# A nanobody against a nucleotidyltransferase domain

An isoleucine projects from a helix of the target, a nucleotidyltransferase domain-containing protein from Candidatus Nanohalobium constans. A phenylalanine and acidic side chains lie nearby, and the helix runs into a short loop and a strand. The binder directed at this site was a nanobody (VHH). All structures and binding verdicts here came from computation, not experiment.

Target sequence: MSELPHRKAFEQFAEQAQKELGDSLDKLFLYGSVACDQQTEQSDVDILAVVEVTDQKEKLRDIAFEIGIQYGISFSPIVKTEKEYEEMKNTVYGREVRSTGELYV

Starting nanobody: EVQLVESGGGLVQPGGSLRLSCAASGRNVSIYIAGWFRQAPGQEREFVALIRMSSGRTDYSDSAKGRFTISRDNAKNTVYLQMNSLKPEDTGVYFCAAYLDYDTGKLYWGQGTQVTVSS

Co-folded model of the target and the binder:
Amino acid sequence: MSELPHRKAFEQFAEQAQKELGDSLDKLFLYGSVACDQQTEQSDVDILAVVEVTDQKEKLRDIAFEIGIQYGISFSPIVKTEKEYEEMKNTVYGREVRSTGELYV
Amino acid sequence: EVQLVESGGGLVQPGGSLRLSCAASGRNVSIYIAGWFRQAPGQEREFVALIRMSSGRTDYSDSAKGRFTISRDNAKNTVYLQMNSLKPEDTGVYFCAAYLDYDTGKLYWGQGTQVTVSS
């Protein structure tokens, strides 16, 4: 485990997101430098989350931002509905997240 | 241009009080979630408190609970930290941090305001 807080912060985010959204959280990916263990102090925690309905996007982003403040680091949550995910999962971005990221849900 | 500006720091005796302010300046900029951190010389920066501007929900570090109160004024796009019963251990530079741009997720930092608690 890195001495930097990014993975710990992500784990706390994932736990809280699952607790608050339950089955409505369809997928949760960690990607980018943190997923590759290449983060620096200035790195963001990059997240792609798939939620059941649009109004859950704001709740999930709020959880991410609160934890980011608690750890003094930036979270970059991208939050999609299931329909939006199906439309983007085979774009260049979507394939990169699925191939290089870590799936937690 | 977007800036976070802290104010309200100063020299105070043990047991005294200070009120810090953090204002976000710029057009079409709103604080979503903000927090206060502090850093004593030679130490790591530590979390003090946070507030969610929409709901007013707060969270505090163990060292701040019971003595410090974070609050907001949405109309002024400003966050406050009321610090009571100040101790020499509270001495340090106090930083405001906030998410201002919902789409980017960037955490913005102010330049800090000095708080000194001494006889």

Residues are numbered sequentially along each chain, not by an antibody scheme. A script chose swaps in the binder, and each mutant was compared with the reference, the highest-ranked design up to that point.

## CDR1 and CDR2 at the helix

The first mutant was p.Ile33Lys + p.Ala98Thr. In CDR1, Ile33 rested against target Phe65 and Glu66, while CDR3's Ala98 grazed the projecting isoleucine, target Ile69. The pair was predicted to impair binding severely. No reliable complex emerged. Lysine may have spoiled a nonpolar contact, or threonine may have been too large.

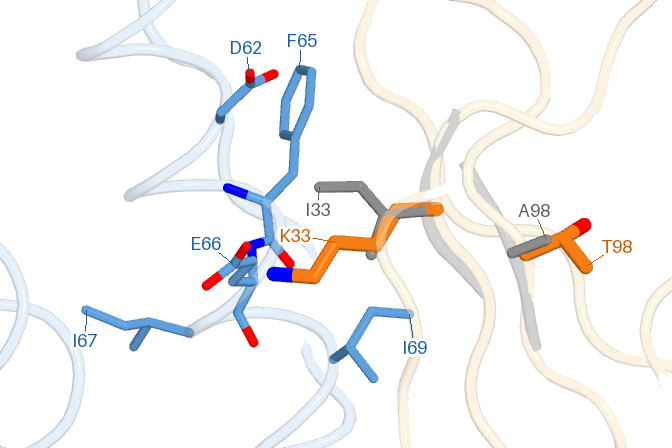
Swaps p.Ile33Lys + p.Ala98Thr, laid onto the reference pose near target Phe65, Glu66 and Ile69, with old side chains gray, new ones orange and target residues blue. The close-ups each come from a single predicted structure, whose polar contacts are dashed; the text counts only contacts that most of the models share.

The swap p.Arg52Ser removed a CDR2 arginine that lay against target Asp62 and formed salt bridges with it and Glu66. Predicted binding was essentially unchanged, and the reference stayed. Serine only brushed target Glu66. Binder Glu44 gained a hydrogen bond to target Ser2, while binder Ile33 lost target Glu66 and binder Tyr99 lost its bond to the target Phe75 backbone. Exposed salt bridges compete with water and may have contributed little.

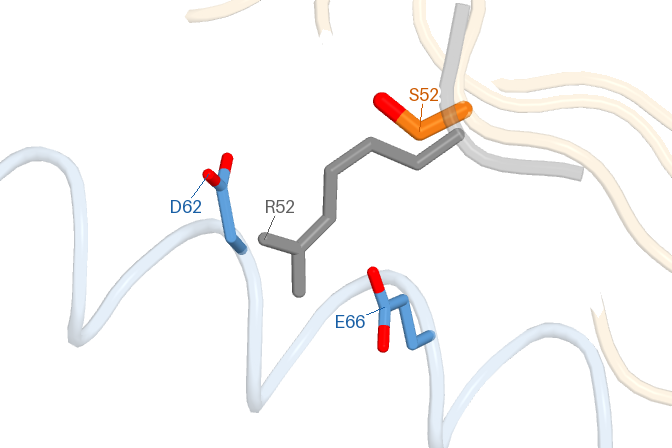
Swap p.Arg52Ser beside target Asp62 and Glu66.

## CDR3 and the neighboring binder face

Thr104, which lightly touched target Ser76, was altered by p.Thr104Val. This mutant ranked about level with the reference and was not kept. The similarly sized valine just reached target Phe75 and Ser76, suggesting that the hydroxyl mattered little.

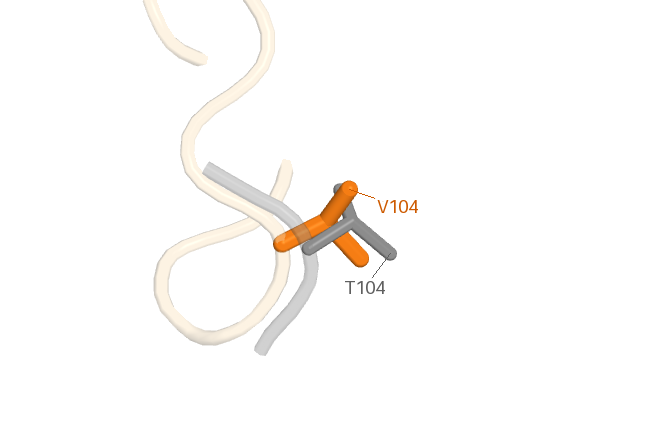
Swap p.Thr104Val, with no target residue close enough to be drawn.

Next came p.Gly105Asp + p.Leu107Arg. Gly105 skimmed target Phe65, Ser74 and Phe75. Leu107 covered target Ile69, Gly72, Ile73 and Ser74, and its backbone hydrogen-bonded to that serine. The mutant ranked far lower. Its placement was uncertain, possibly because charges had entered a snug, largely nonpolar region.

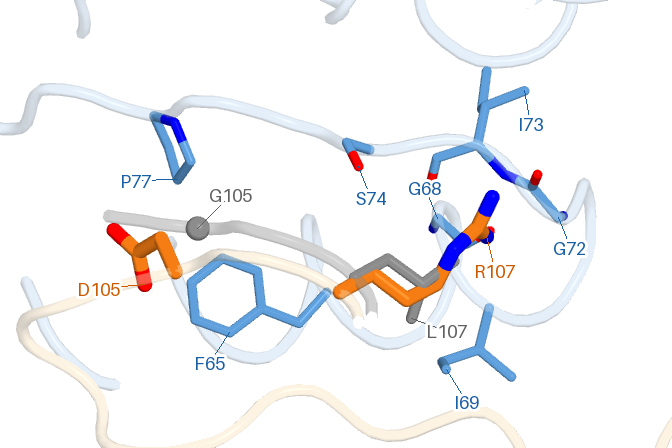
Swaps p.Leu107Arg + p.Gly105Asp, laid onto the reference pose near target Phe65, Ile69 and Gly72 to Ser74.

In p.Leu50Ile + p.Tyr99Arg, both original residues contacted target Ile69. Leu50 also met target Gln70, while Tyr99 leaned on target Phe65 and hydrogen-bonded to the backbone of Ile73 and Phe75. Binding was predicted to weaken sharply. The model gave no trustworthy pose. Replacing a ring with a charged chain was a plausible cause, though isoleucine's different branching could have contributed.

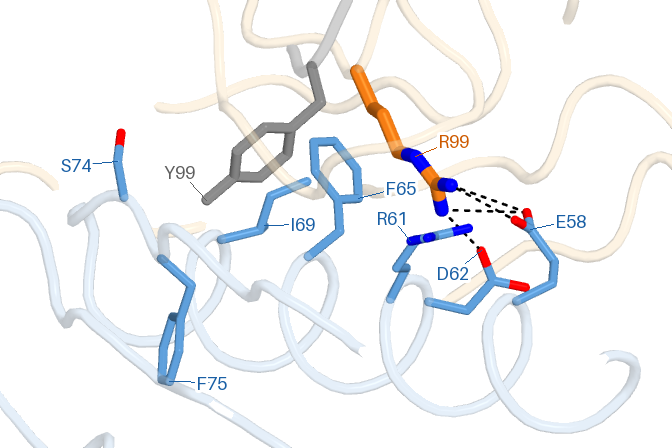
Swap p.Tyr99Arg with target Phe65, Ile69, Ser74 and Phe75.

The single swap p.Gly35Glu added a side chain where CDR1 had only just reached target Ile69. It ranked far below the reference. The complex could not be modelled with confidence. Glycine probably left room for the target isoleucine, whereas glutamate would bring bulk and a charge that is costly to bury.

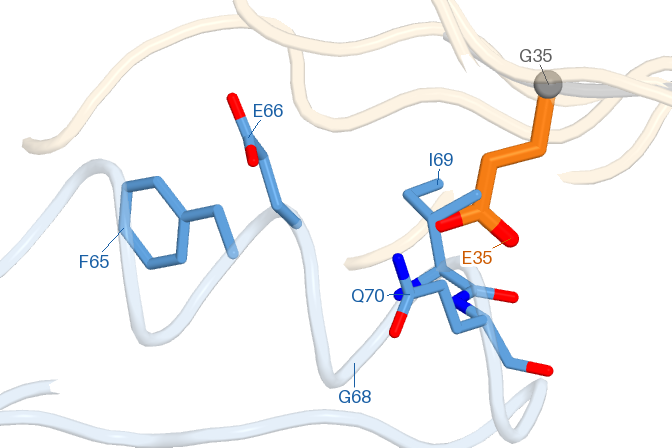
Swap p.Gly35Glu, laid onto the reference pose near target Phe65, Glu66 and Ile69.

The mutant p.Tyr99Leu + p.Gly105Met + p.Leu107Ser changed the ring against target Phe65 and Ile69, the glycine near target Phe75 and the leucine over the target loop. A large impairment of binding was predicted. No dependable arrangement was found. Lost packing at 99 or 107 and crowding at 105 were all possible explanations.

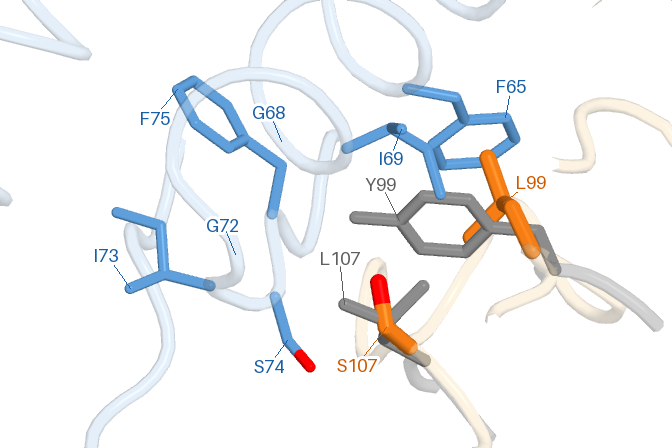
Swaps p.Leu107Ser + p.Tyr99Leu, laid onto the reference pose near target Phe65, Ile69 and Gly72 to Phe75.

With p.Gly35Thr + p.Leu50Phe + p.Tyr102Arg, two neighbors of target Ile69 grew, and a tyrosine resting on target Arg61 and Phe65 was replaced. The result ranked lower. Its pose was doubtful. The larger residues may have crowded the helix, or the new arginine may have been repelled by target Arg61.

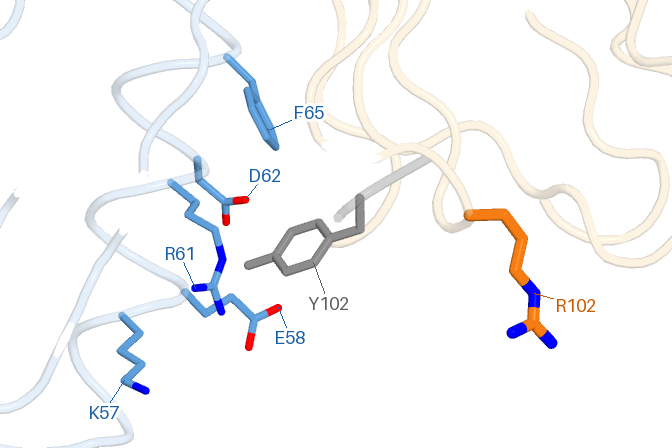
Swap p.Tyr102Arg, laid onto the reference pose near target Glu58, Arg61, Asp62 and Phe65.

The pair p.Arg52Asn + p.Leu107Gln put amides in place of the arginine bridging target Asp62 and Glu66 and the leucine covering the target loop. It was predicted to weaken binding greatly, and yielded no convincing complex. Since serine had been tolerated at 52, suspicion fell on losing the nonpolar leucine, although neither swap was tested alone.

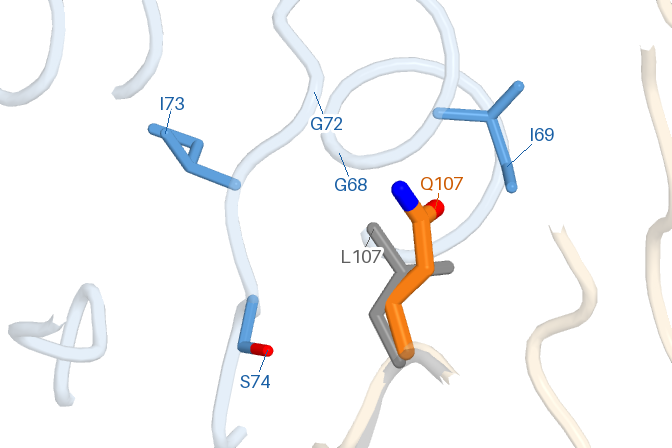
Swap p.Leu107Gln, laid onto the reference pose near target Ile69 and Gly72 to Ser74.

## Around target Phe65 and Asp62

The combination p.Ile33Val + p.Tyr99Phe + p.Thr104Val shortened the residue against target Phe65 and Glu66, removed the hydroxyl from the tyrosine bonded to the target backbone, and revisited the threonine near target Ser76. It was predicted to improve binding greatly, and became the reference.

Val33 kept its predecessor's partners, and Val104 had no persistent contact. Phe99 gave up tyrosine's hydrogen bonds but nestled among target Phe65, Gly68, Ile69 and Ser74. Binder Gly105 gained a backbone-to-backbone hydrogen bond with target Phe75, while binder Phe47 and Arg57 settled against target Ile69 and Glu66, respectively. Losing the hydroxyl may have let the ring and CDR3 seat more closely. That remained an inference, since only the swap at 104 had been tried alone.

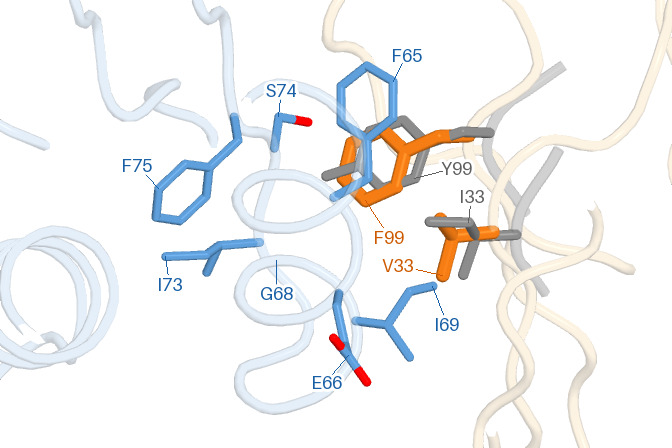
Swaps p.Tyr99Phe + p.Ile33Val with target Phe65, Glu66, Gly68, Ile69, Ser74 and Phe75.

On this background, p.Asp101Ser + p.Tyr102Gln replaced an aspartate that grazed target Phe65 and the tyrosine lying on target Arg61 and Phe65. The mutant ranked higher, and both swaps were carried forward. Neither new residue held a lasting contact. Instead, binder Tyr32 met target Arg61, binder Val104 met target Phe65, and binder Arg52 formed a salt bridge with target Glu20. The gain seemed indirect, perhaps reflecting a loop adjustment or less negative charge near an acidic surface.

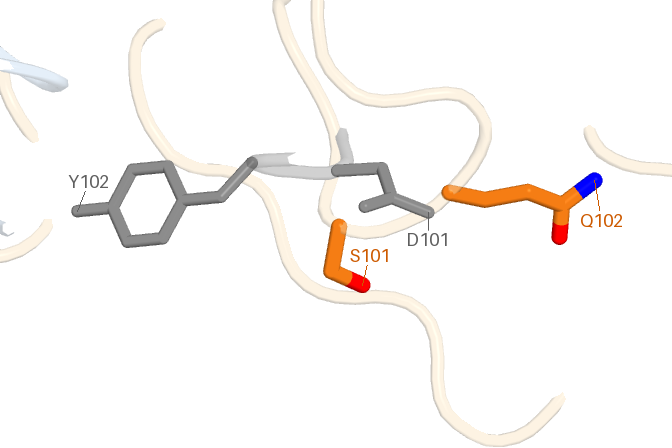
Swaps p.Tyr102Gln + p.Asp101Ser, with the old binder laid onto the new pose and no target residue close enough to be drawn.

Then p.Arg52Ser was tried again, the arginine now bridging target Glu20 and Glu66. This time it was predicted to strengthen binding, and the mutant became the reference. Ser52 hydrogen-bonded to target Asp62, and binder Arg57 took over the bridge to Glu20, although binder Tyr32 lost target Arg61. Two arginines may have been competing for the same acids. The contrast with the earlier neutral result showed how a swap's effect can depend on the surrounding design.

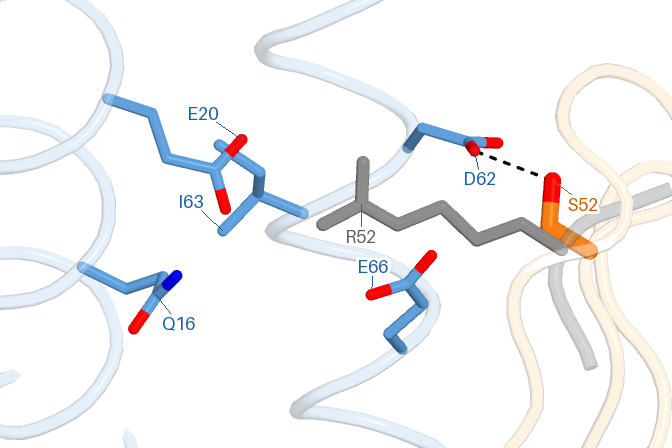
Swap p.Arg52Ser with target Glu20, Asp62 and Glu66.

## The helix face and adjoining loop

The mutant p.Val33Arg + p.Gly105Thr changed the valine against target Phe65 and Glu66 and the glycine bonded to the target Phe75 backbone. It ranked much lower, with no secure pose. Arginine may have fitted poorly despite the nearby acids, as lysine may have earlier, or threonine may have obstructed the close backbone approach.

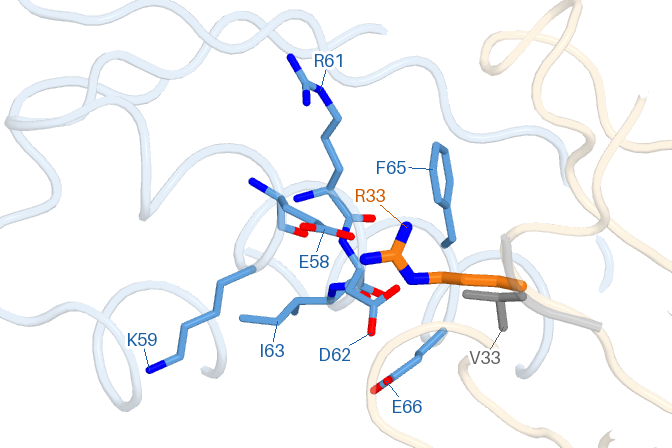
Swap p.Val33Arg, laid onto the reference pose near target Asp62, Phe65 and Glu66.

In p.Ala97Leu + p.Leu107Trp, the alanine had slight contact with target Ile69. The leucine lay over target Gly72 and Ile73, its backbone bonded to Ser74. These enlargements were predicted to impair binding heavily. The binder could not be placed reliably, suggesting that nonpolar character was not enough if either side chain exceeded the available space.

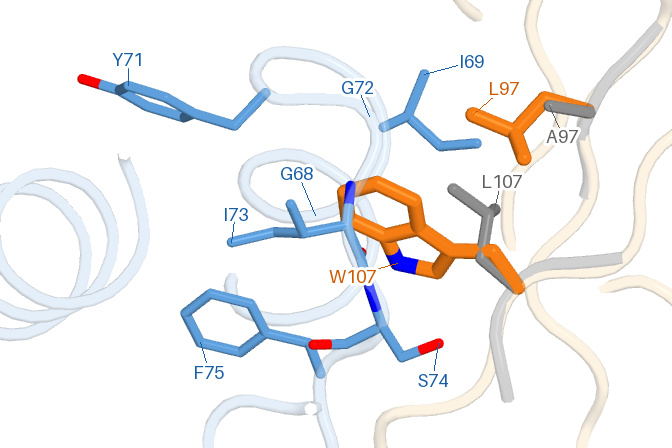
Swaps p.Leu107Trp + p.Ala97Leu, laid onto the reference pose near target Ile69 and Gly72 to Ser74.

Next, p.Ser52Tyr + p.Ser55Arg + p.Ala98Val replaced the serine bonded to target Asp62, another skimming target Asp62 and Glu66, and the alanine beside target Ile69. The mutant fell far lower in rank. Tyr52 lay against target Asp62 and bonded to its backbone, Arg55 formed a salt bridge with it, and binder Tyr32 also hydrogen-bonded to it. Val98 had no consistent partner.

Elsewhere, binder Val33 lost target Glu66, binder Leu50 lost target Gln70, and binder Arg57 lost target Glu20. Binder Asp59 also came close to the like-charged target Glu66. The new contacts at the edge apparently came at the expense of the central fit.

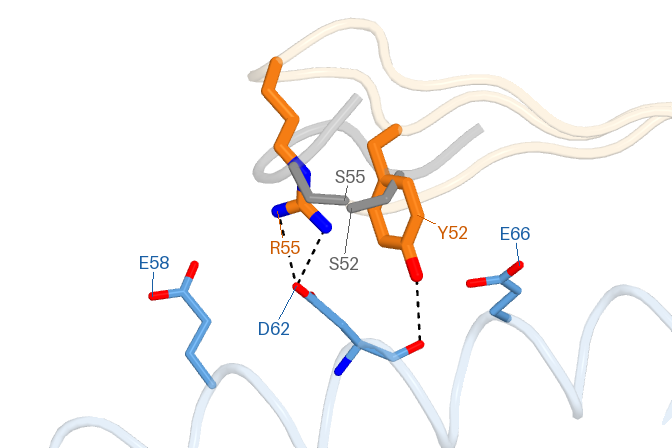
Swaps p.Ser52Tyr + p.Ser55Arg with target Glu58, Asp62 and Glu66.

The swap p.Phe99His altered only the ring enclosed by target Phe65, Gly68, Ile69, Ser74 and Phe75. Predicted binding weakened drastically, and no credible pose remained. Histidine is aromatic but smaller and more polar, so it probably filled this hollow poorly.

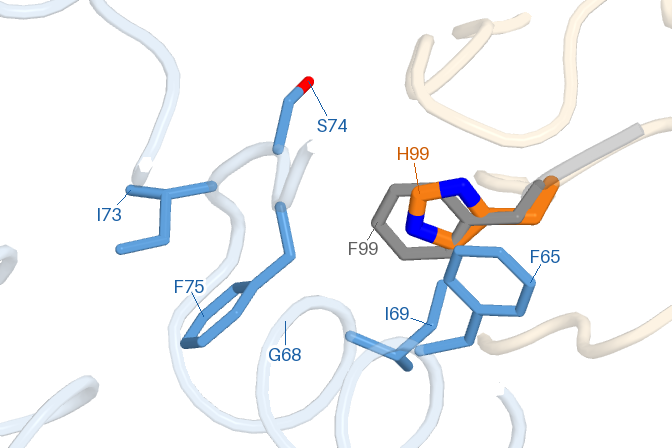
Swap p.Phe99His with target Phe65, Gly68, Ile69, Ser74 and Phe75.

With p.Phe99Leu, the same ring and its target neighbors were probed by an aliphatic side chain. This mutant ranked far lower too, its geometry uncertain. Together, the single swaps suggested that the site needed a broad, flat, nonpolar ring, beyond aromaticity or hydrophobicity alone.

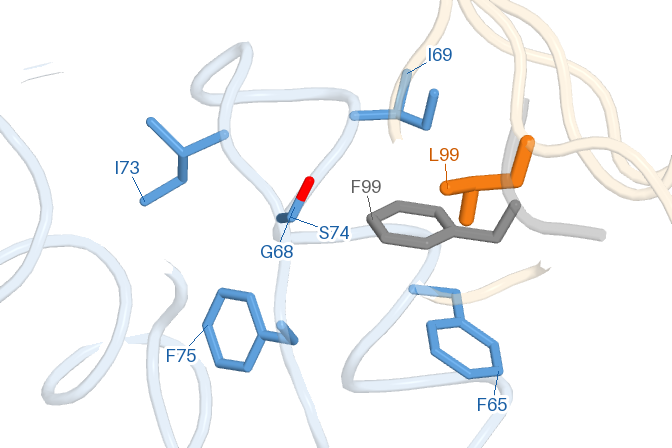
Swap p.Phe99Leu with target Phe65, Gly68, Ile69, Ser74 and Phe75.

The pair p.Gly35Pro + p.Ser55Asn changed residues in light contact with the target, the glycine at Ile69 and the serine at Asp62 and Glu66. It was predicted to impair binding strongly, and no well-defined complex resulted. Proline could have distorted the binder backbone or crowded target Ile69, but asparagine's share was unknown.

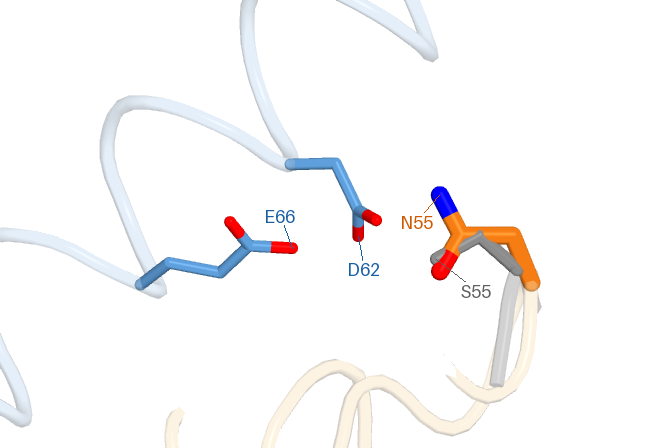
Swap p.Ser55Asn, laid onto the reference pose near target Asp62 and Glu66.

## What the target wants from a binder

The best design carried p.Ile33Val + p.Arg52Ser + p.Tyr99Phe + p.Asp101Ser + p.Tyr102Gln + p.Thr104Val. It ranked far higher than the starting nanobody, with a confidently predicted interface.

Final nanobody: EVQLVESGGGLVQPGGSLRLSCAASGRNVSIYVAGWFRQAPGQEREFVALISMSSGRTDYSDSAKGRFTISRDNAKNTVYLQMNSLKPEDTGVYFCAAFLSQDVGKLYWGQGTQVTVSS

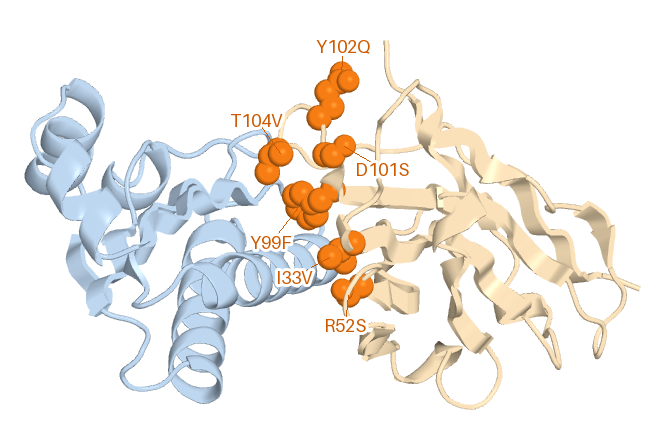
The whole final complex, with the target pale blue, the binder pale orange and side chains that differ from the start as orange spheres.

The predictions favored closely fitted nonpolar cover for target Phe65 and Ile69. Binder Phe99 contacted both and had the clearest side-chain requirement. Binder Tyr32, Val33 and Val104 added cover for Phe65, while Leu50 and framework Phe37 and Phe47 surrounded Ile69. Binder Leu107 and Trp109 lay over the target loop, and the backbones of binder Gly105 and Leu107 hydrogen-bonded to target Phe75 and Ser74, respectively.

At the rim, the models favored a small polar residue at binder position 52 for target Asp62. They retained binder Arg57 for target Glu20 and Glu66, and binder Asp59 for target Gln70. Serine and glutamine were preferred as a pair at binder positions 101 and 102.

The predictions argued against histidine or leucine at binder position 99 and glutamate at 35. Less directly, since those swaps came in combinations, they favored keeping glycine at 105, alanine at 97 and 98, and leucine at 107, and avoiding long charged side chains at 33 or extra bulk beside target Asp62.